The target is a hemimethylated DNA-binding domain-containing protein, or possibly one domain of it, from an alga of the Closterium peracerosum-strigosum-littorale complex. Its sequence is: MSETYVVVTSEVKELQDRMAALVASEHYEEACLVRDSLAMMEFRKRLLEIQAKPRIMYRVGDVIVHRRYGYRGVVYGHDPECSAPSSWQDAMKVDLLTHGRSQPFYHVLVDTRDRAGGVSTYVAQENLVAQSDASPVVHPWIPKFFVGFQDGTYVPGKKLRQVYPNDW

The site spans helices, strands and loops, and is rich in aromatic side chains, with a few charged ones. The binder is a 118-residue nanobody that starts as: EVQLVESGGGLVQPGGSLRLSCAASGYTVSKFTSGWYRQAPGKGREFVAAIILFLGPDYADSVKGRFTISRDNSKNTVYLQMNSLRAEDTAVYYCAASFLAGIDEDYWGQGTQVTVSS

This is the structural model for those sequences.
């Protein structure tokens, strides 16, 4: 994040605190002016966040390894930041990750030889490592998402290509 | 907290139509697989329809052509349009959602009764 982002974030916090104080002291007209300023600054903060978001490193069809747990899998989706419900984030301790929730997260079909039962996971980018020259992954849902495997990468089917047109 | 609330069930004559709604809160419906299941008295819960994440609609053979699942992302709501209803469609209908592919549904509604009878 840029120095501009640090300044904007600090200013949002100051405006939030000032608005709360003005409401608590019943200075509502001034609180409304601060609210309008806060809305403008939050918009600027959001634009800076969009511009600063890390690029995705993995695309649908990529075979990856979980850096910590060592399992192999194939990526079948991704989000620019964690989209899981807050209860999931608390349970999985997303806040303890180096980059928290504000990094790409990936849907992964886990190789059944590593985790039985045809499971999938939702994994932060910092926890993935690419596997070059990868062998195929074994998972019963692979034929639902993919139509082939070539050069160590799965070829996404029509539906998946429509969702991630820039990944193909 | 994730919650799913079904509505739109009722009594309908054979050949009639109903639209079930599932209002979701605590998550964004476009980021989940959403589905409908049903359970008739004395029978197990059976799959009806789903919008599978990244894949789109899928239907049980018994309802293909008669039922349509859809989603309104602005209302965070999933629908089941049921046409050409038959007595065998009588059941409690449940809305369900899951975040991860390949795993049983994580979240369930309380169910809404659909009765198809003369």
């Amino acid at each position: 994040m840029s120095e501009t982002y640090v300044v904007v974030t600090s200013e949002v916090k100051e405006l939030q605190d000032r608005m709360a104080a003005l409401v608590a002291s019943e200075h509502y007209e001034e609180a409304c002016l601060v609210r309008d300023s806060l809305a403008m600054m939050e918009f600027r903060k959001r634009l800076l966040e969009i511009q600063a978001k890390p690029r995705i490193m993995y695309r649908v069809g990529d075979v990856i390894v979980h850096r910590r747990y060592g399992y192999r899998g194939v990526v079948y989706g991704h989000d620019p930041e964690c989209s899981a419900p807050s209860s999931w984030q608390d349970a999985m301790k997303v806040d303890l990750l180096t980059h928290g929730r504000s990094q790409p997260f990936y849907h992964v079909l886990v190789d059944t030889r590593d985790r039985a039962g045809g499971v999938s996971t939702y994994v932060a980018q910092e926890n993935l490592v690419a596997q070059s020259d990868a062998s195929p992954v074994v998972h019963p849902w692979i034929p639902k998402f993919f139509v082939g495997f070539q050069d160590g990468t799965y070829v996404p089917g029509k539906k998946l290509r429509q969702v991630y047109p820039n990944d193909w | 907290e994730v919650q799913l609330v079904e509505s739109g069930g009722g009594l309908v004559q054979p050949g009639g139509s109903l639209r079930l709604s599932c209002a979701a809160s605590g998550y964004t419906v476009s980021k989940f697989t959403s589905g409908w299941y049903r359970q008739a008295p004395g029978k197990g819960r059976e799959f009806v329809a789903a919008i599978i994440l990244f894949l789109g609609p899928d239907y049980a053979d018994s309802v293909k052509g008669r039922f349509t699942i859809s989603r309104d992302n602005s209302k965070n709501t999933v629908y089941l349009q049921m046409n050409s209803l038959r007595a065998e469609d009588t059941a409690v209908y449940y809305c369900a959602a899951s975040f991860l592919a390949g795993i049983d549904e994580d979240y369930w509604g309380q169910g809404t009764q659909v009765t198809v009878s003369s």

All structures and binding outcomes here come from computation, and none is measured. Numbering is sequential along each chain and follows no antibody scheme. Mutations are always in the binder, and each candidate is made from and compared with the working design, the best so far.

The first candidate is Leu53→Asn, in CDR2, where the leucine only grazes target His107 and Phe145. The variant is predicted to lose much of its affinity and is dropped. No reliable complex emerges. Such light contacts hardly explain the loss, though leucine may support the loop itself.

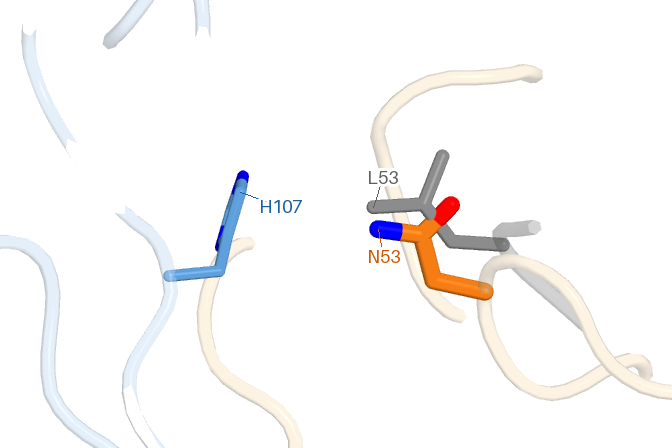
Leu53→Asn beside target His107, with the old side chain gray, the new one orange and the target blue. These views use one predicted model apiece and draw its polar contacts as dashes; the text follows the consensus of the predictions, so the two can differ.

Next come Phe54→Trp, Phe99→Met and Tyr107→Val. Phe54 sits in a target pocket that includes Tyr76, Phe145, Leu160, Val163 and Tyr164. In CDR3, Phe99 meets target Ser83, Ala84, His107 and Tyr122, and Tyr107 brushes target Pro85. In silico, this looks like a major downgrade, and it is discarded. The binder cannot be placed reliably; tryptophan may overfill the pocket, but its effect is not isolated.

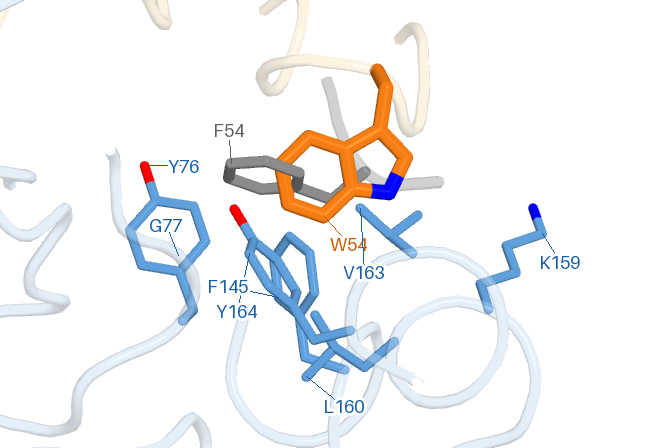
Phe54→Trp among target Tyr76, Phe145, Val163 and Tyr164.

Leu100→Phe, Ile103→Leu and Glu105→Gln all lie in CDR3. Leu100 rests on target Thr121 and Tyr122, Ile103 on target Val119, and Glu105 has no stable partner. The set seems to hurt predicted binding and is not kept. The binder shifts, with Leu103 reaching target Tyr69 and Met92, while Phe100 and Gln105 make no lasting contact. The added ring apparently buys no packing.

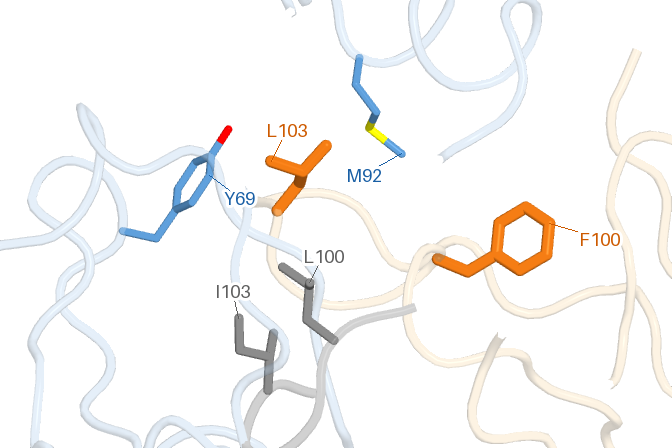
Ile103→Leu and Leu100→Phe with target Tyr69 and Met92, the old binder overlaid on the new pose.

Ser98→Gly, Phe99→Pro and Ala101→Phe alter the same loop. Ser98 has no regular contact, Phe99 lies against target His107 and Tyr122, and Ala101 touches target Tyr76 and Trp141, with backbone hydrogen bonds to target Tyr76 and Ser120. With these in place, the modelled binder plausibly binds better, and it becomes the working design. Pro99 lies against target Trp88 and Tyr122, and Phe101 against target Trp141, although binder Lys31 loses its salt bridge to target Asp79. Proline may set the loop's shape while offering a flat face to aromatic rings, but the credit belongs to the set.

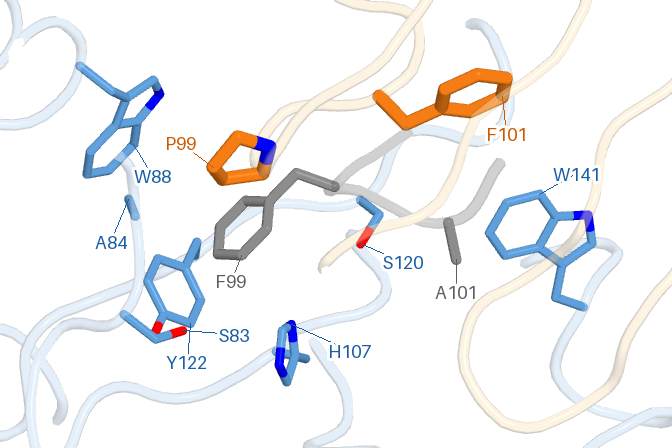
Phe99→Pro and Ala101→Phe with target Trp88, Tyr122 and Trp141.

Leu55→Tyr, Asp58→Tyr and Asp106→Tyr add three rings. Leu55 contacts target Lys144, Phe145 and Lys159, Asp58 forms a salt bridge with that Lys144, and Asp106 skims target Trp88. Computed affinity falls sharply, so the working design stands. No dependable pose is found, perhaps because of crowding and the lost charge pair.

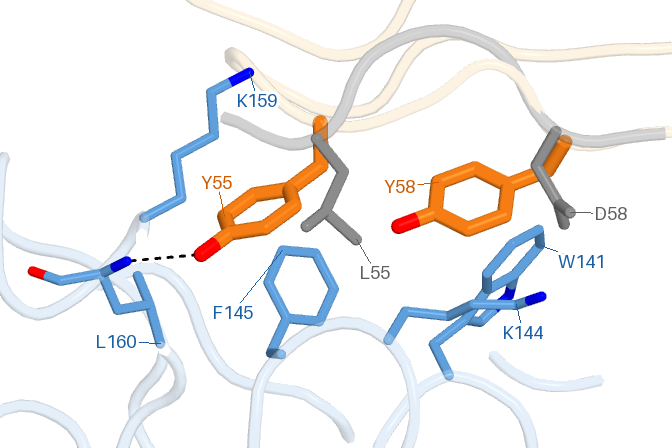
Leu55→Tyr and Asp58→Tyr near target Trp141, Lys144, Phe145 and Lys159.

Leu55→Val alone shortens the side chain facing target Lys144, Phe145 and Lys159. This variant is expected to gain affinity and is carried forward. Valine keeps all three partners and adds a backbone hydrogen bond to target Lys159. A compact, β-branched residue may let the loop settle closer.

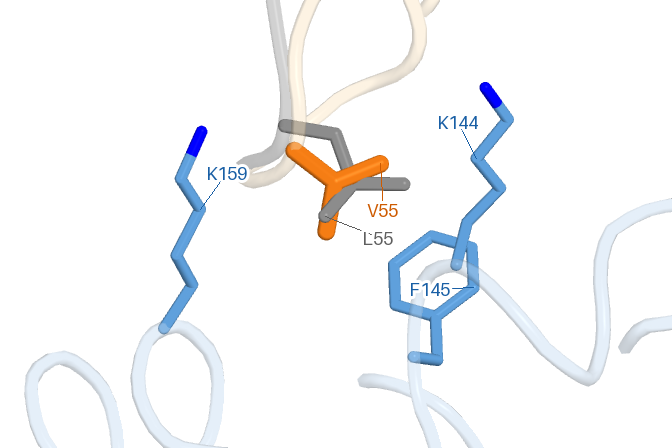
Leu55→Val with target Lys144, Phe145 and Lys159.

Val55→Phe places a ring against those same three residues. Checked computationally, it looks like a severe downgrade, and valine stays. Phenylalanine retains the partners but not the hydrogen bond, and binder Thr33 and Phe54 leave target Trp141 and Tyr76, respectively. Bulk here probably displaces neighbouring contacts.

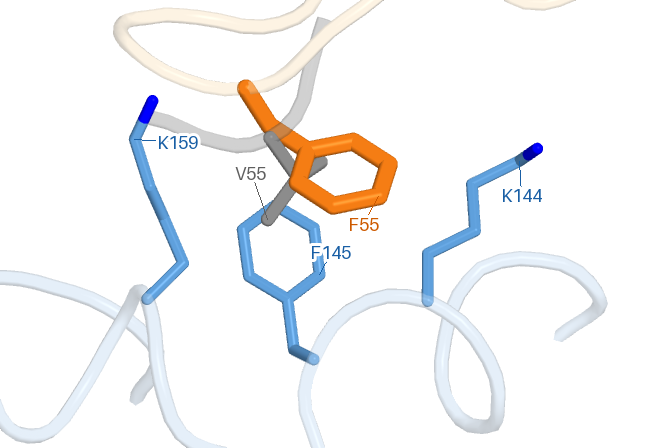
Val55→Phe with target Lys144, Phe145 and Lys159.

Another candidate combines Phe32→Met, Pro99→Arg and Ile103→Val. Phe32, in CDR1, covers target Ser83, Ala84, His107 and Tyr122; Pro99 meets target Trp88 and Tyr122, and Ile103 target Val119. The combination seems to hurt predicted binding badly and is set aside. It yields no trustworthy complex, and a long, charged arginine may be a poor substitute for the proline ring.

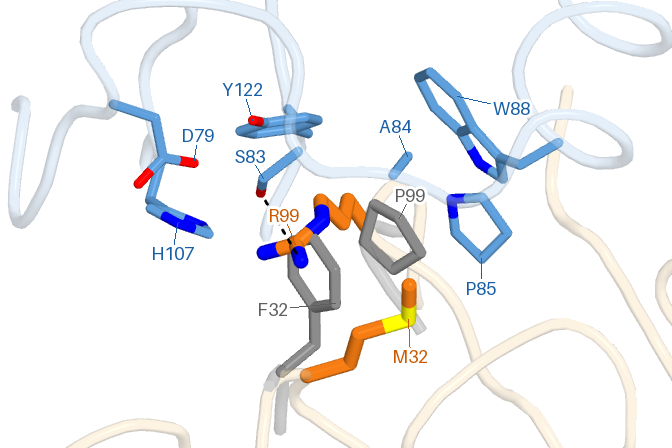
Pro99→Arg and Phe32→Met near target Ser83, Trp88, His107 and Tyr122.

Thr33→Lys, Phe54→Asp and Tyr107→Trp involve all three CDRs. Thr33 touches target Trp141, Phe54 fills the aromatic pocket, and Tyr107 lies on target Pro85 and Trp88, hydrogen-bonding to target Ser87 and the Trp88 backbone. So modelled, the binder plausibly binds far worse, and it is rejected. Lys33 has no stable partner, Asp54 only grazes target Lys159, and Trp107 keeps the packing without the hydrogen bonds. Offering a small carboxylate to a hydrophobic pocket is one likely cost.

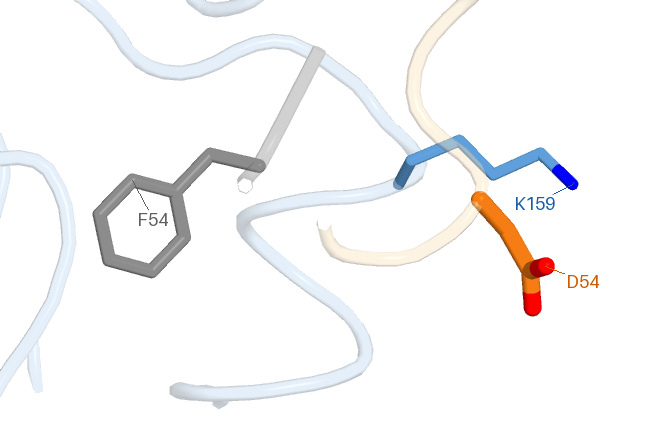
Phe54→Asp with target Lys159, the old binder overlaid on the new pose.

Ala50→Gln, Pro99→Asp and Tyr107→His change an alanine touching target Trp141 and two residues touching target Trp88. Predicted affinity drops steeply, and none is retained. Without a credible pose, it is only an inference that these polar replacements suit the aromatic surface poorly.

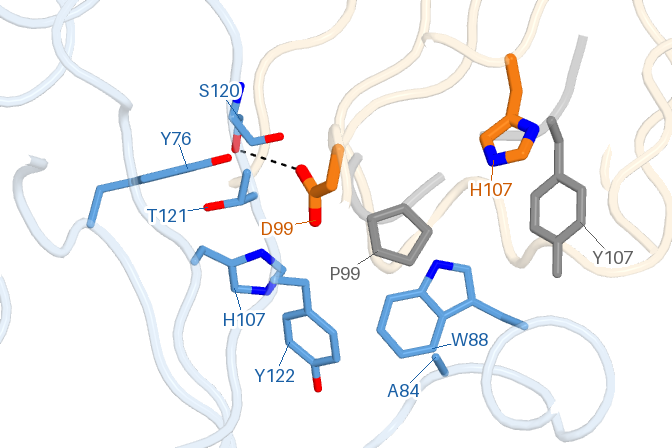
Pro99→Asp and Tyr107→His near target Ala84, Trp88 and Tyr122.

Val55→Leu, Pro99→His and Phe101→Val follow. Val55 is hydrogen-bonded to target Lys159, Pro99 meets target Trp88 and Tyr122, and Phe101 contacts target Trp141 while pairing backbones with target Ser120. The variant is predicted to lose a great deal of affinity and is dropped. In a shifted pose, His99 moves to target Ser120, Val101 moves to target Thr121, and Leu55 lacks the hydrogen bond. Pro99 and Phe101 may together hold CDR3 in register.

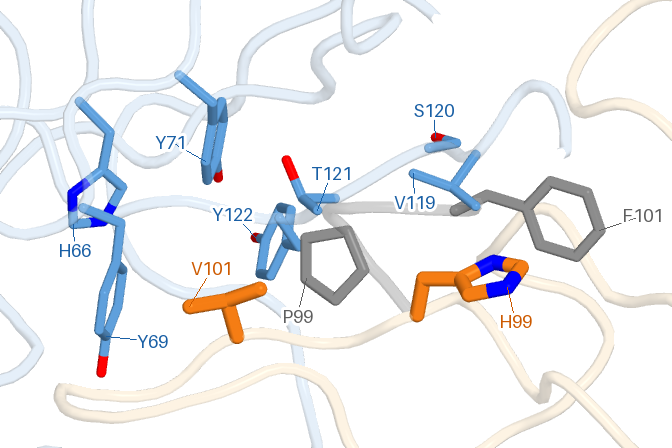
Phe101→Val and Pro99→His with target Ser120, Thr121 and Tyr122, the old binder overlaid on the new pose.

Pro99→His and Phe101→Val recur with Leu100→Gly, which removes a side chain touching target Trp88, Met92 and Thr121. In silico, this looks like a large downgrade, and the working design is unchanged. No convincing complex forms. The two mutations shared with the preceding candidate are suspects, though neither is tested alone.

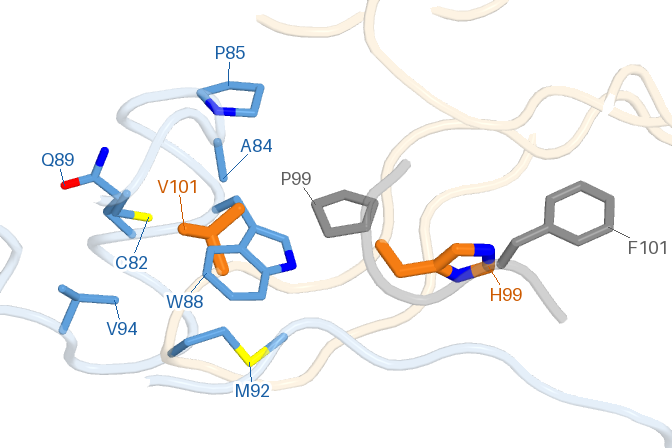
Pro99→His and Phe101→Val near target Pro85, Trp88 and Met92, the variant overlaid on the earlier pose.

Phe32→Ile, Leu53→Glu and Tyr107→Lys come together. Phe32 and Leu53 both contact target His107, Leu53 also meets target Tyr76, and Tyr107 bonds to target Ser87 and Trp88. They seem to damage computed binding heavily and are discarded. The pose is unresolved; placing two charges at packing positions may be costly.

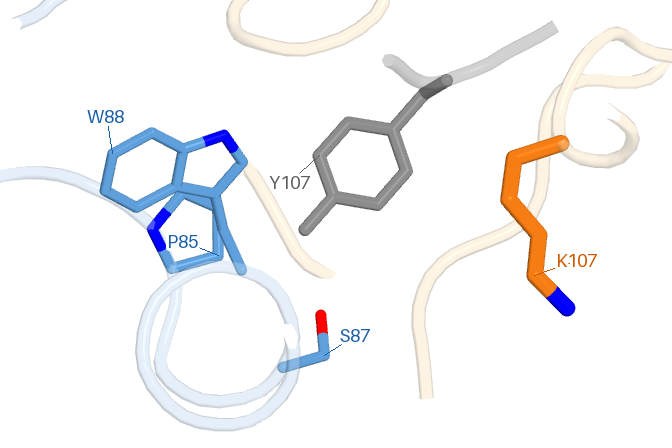
Tyr107→Lys with target Pro85, Ser87 and Trp88, the variant overlaid on the earlier pose.

Phe32→Tyr, Ile52→Tyr and Asp58→Phe each enlarge a side chain. Phe32 lies by target Ser83 and Ala84, Ile52 on target Trp141 and Phe145, and Asp58 bonds to target Trp141 and Lys144. With these, the modelled binder plausibly binds much worse and is not adopted. No reliable placement results, possibly reflecting excess bulk and the loss of aspartate's polar bonds.

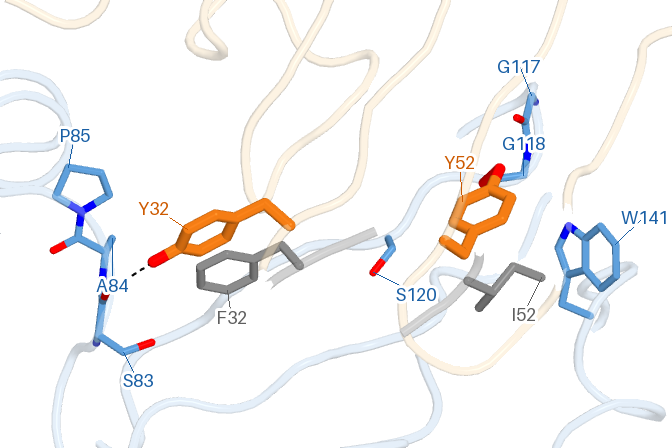
Phe32→Tyr and Ile52→Tyr near target Ser83, Ala84 and Trp141.

Phe54→Tyr, Leu100→Gly and Ile103→Asp change the pocket residue, the leucine on target Trp88, Met92 and Thr121, and the isoleucine on target Val119. Predicted affinity rises, and this becomes the working design. Tyr54 stays in the pocket and hydrogen-bonds to target Tyr164. Asp103 still touches target Val119 and adds a salt bridge to target Arg115. Gly100 makes only faint contact, while the Pro99 backbone gains a hydrogen bond to target His107. The new polar pairs probably outweigh the lost leucine packing, though their shares cannot be separated.

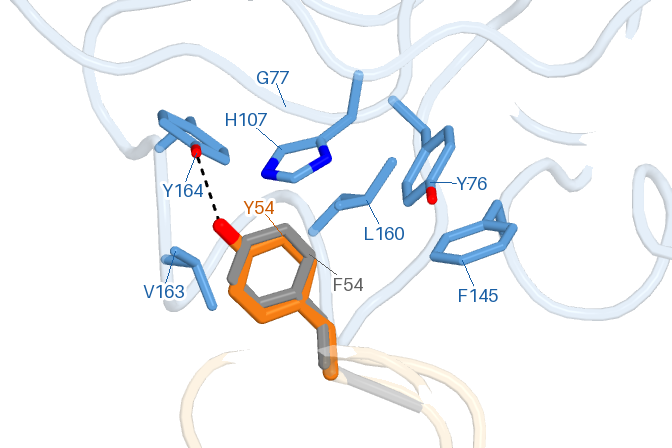
Phe54→Tyr among target Phe145, Leu160, Val163 and Tyr164.

In Pro57→Thr, Pro99→Phe and Phe101→Gly, the outgoing Pro57 brushes target Lys144, Pro99 contacts target Ala84, Trp88, His107 and Tyr122, and Phe101 engages target Ser120 and Trp141. The variant is expected to lose much affinity and is rejected. Its pose is uncertain; removing two prolines and adding a glycine may leave the loops too flexible.

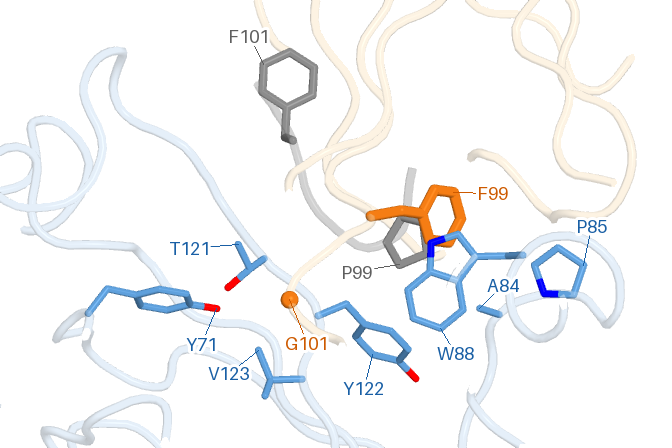
Pro99→Phe and Phe101→Gly near target Ala84, Trp88 and Tyr122.

Lys31→Asn, Ala50→Trp and Ile52→Val replace a lysine now without a stable partner, an alanine just reaching target Trp141, and an isoleucine on target Trp141, Lys144 and Phe145. By computation, this looks like a steep downgrade, and it is not kept. No dependable complex appears. Tryptophan may not fit where alanine sat, and valine may cover less surface.

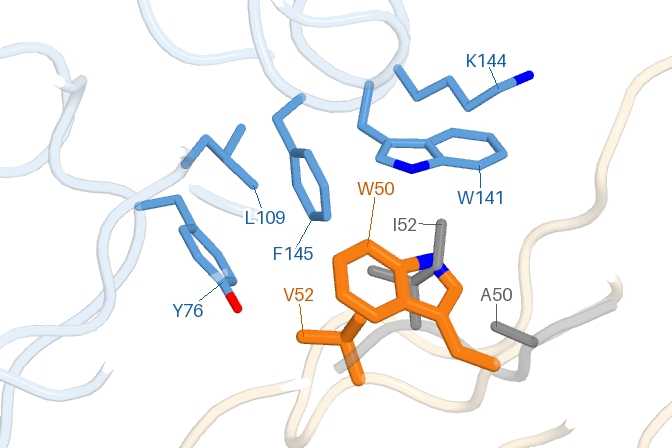
Ile52→Val and Ala50→Trp near target Trp141, Lys144 and Phe145.

The best design overall carries Phe54→Tyr, Leu55→Val, Ser98→Gly, Phe99→Pro, Leu100→Gly, Ala101→Phe and Ile103→Asp. It is predicted to bind far better than the start, through a confidently modelled interface. Its sequence is: EVQLVESGGGLVQPGGSLRLSCAASGYTVSKFTSGWYRQAPGKGREFVAAIILYVGPDYADSVKGRFTISRDNSKNTVYLQMNSLRAEDTAVYYCAAGPGFGDDEDYWGQGTQVTVSS

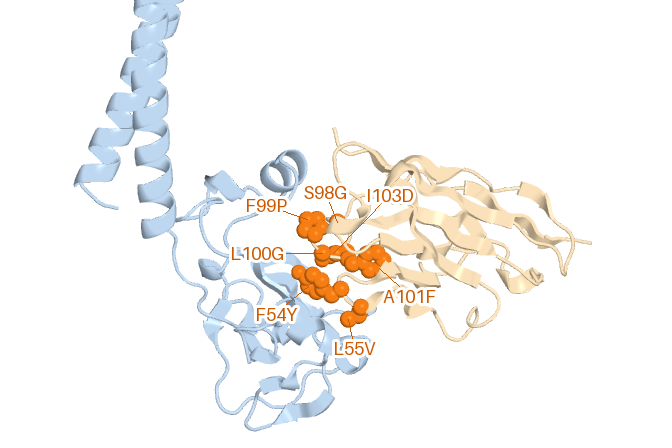
The final complex, with the target pale blue, the binder pale orange and side chains that differ from the start as orange spheres.

The predictions favor a binder that covers this target's aromatic surface with closely fitting side chains and a few matched polar groups. In CDR2, they favor phenylalanine or tyrosine at 54, the latter bonding to target Tyr164, along with compact valine at 55, aliphatic residues at 52 and 53, and aspartate at 58 facing target Trp141 and Lys144. In CDR3, they favor Pro99 between glycines against target Trp88 and Tyr122, Phe101 on target Trp141, Asp103 opposite target Arg115, and Tyr107 bonding to target Ser87 and Trp88. Binder Phe32 and Thr33 add packing from CDR1.

Single mutations argue against asparagine at binder position 53 and phenylalanine at 55. Less directly, the combined mutations argue against charge or tryptophan at 54, added bulk at 50, 52 or 58, and replacing binder Phe32, Pro99, Phe101 or Tyr107.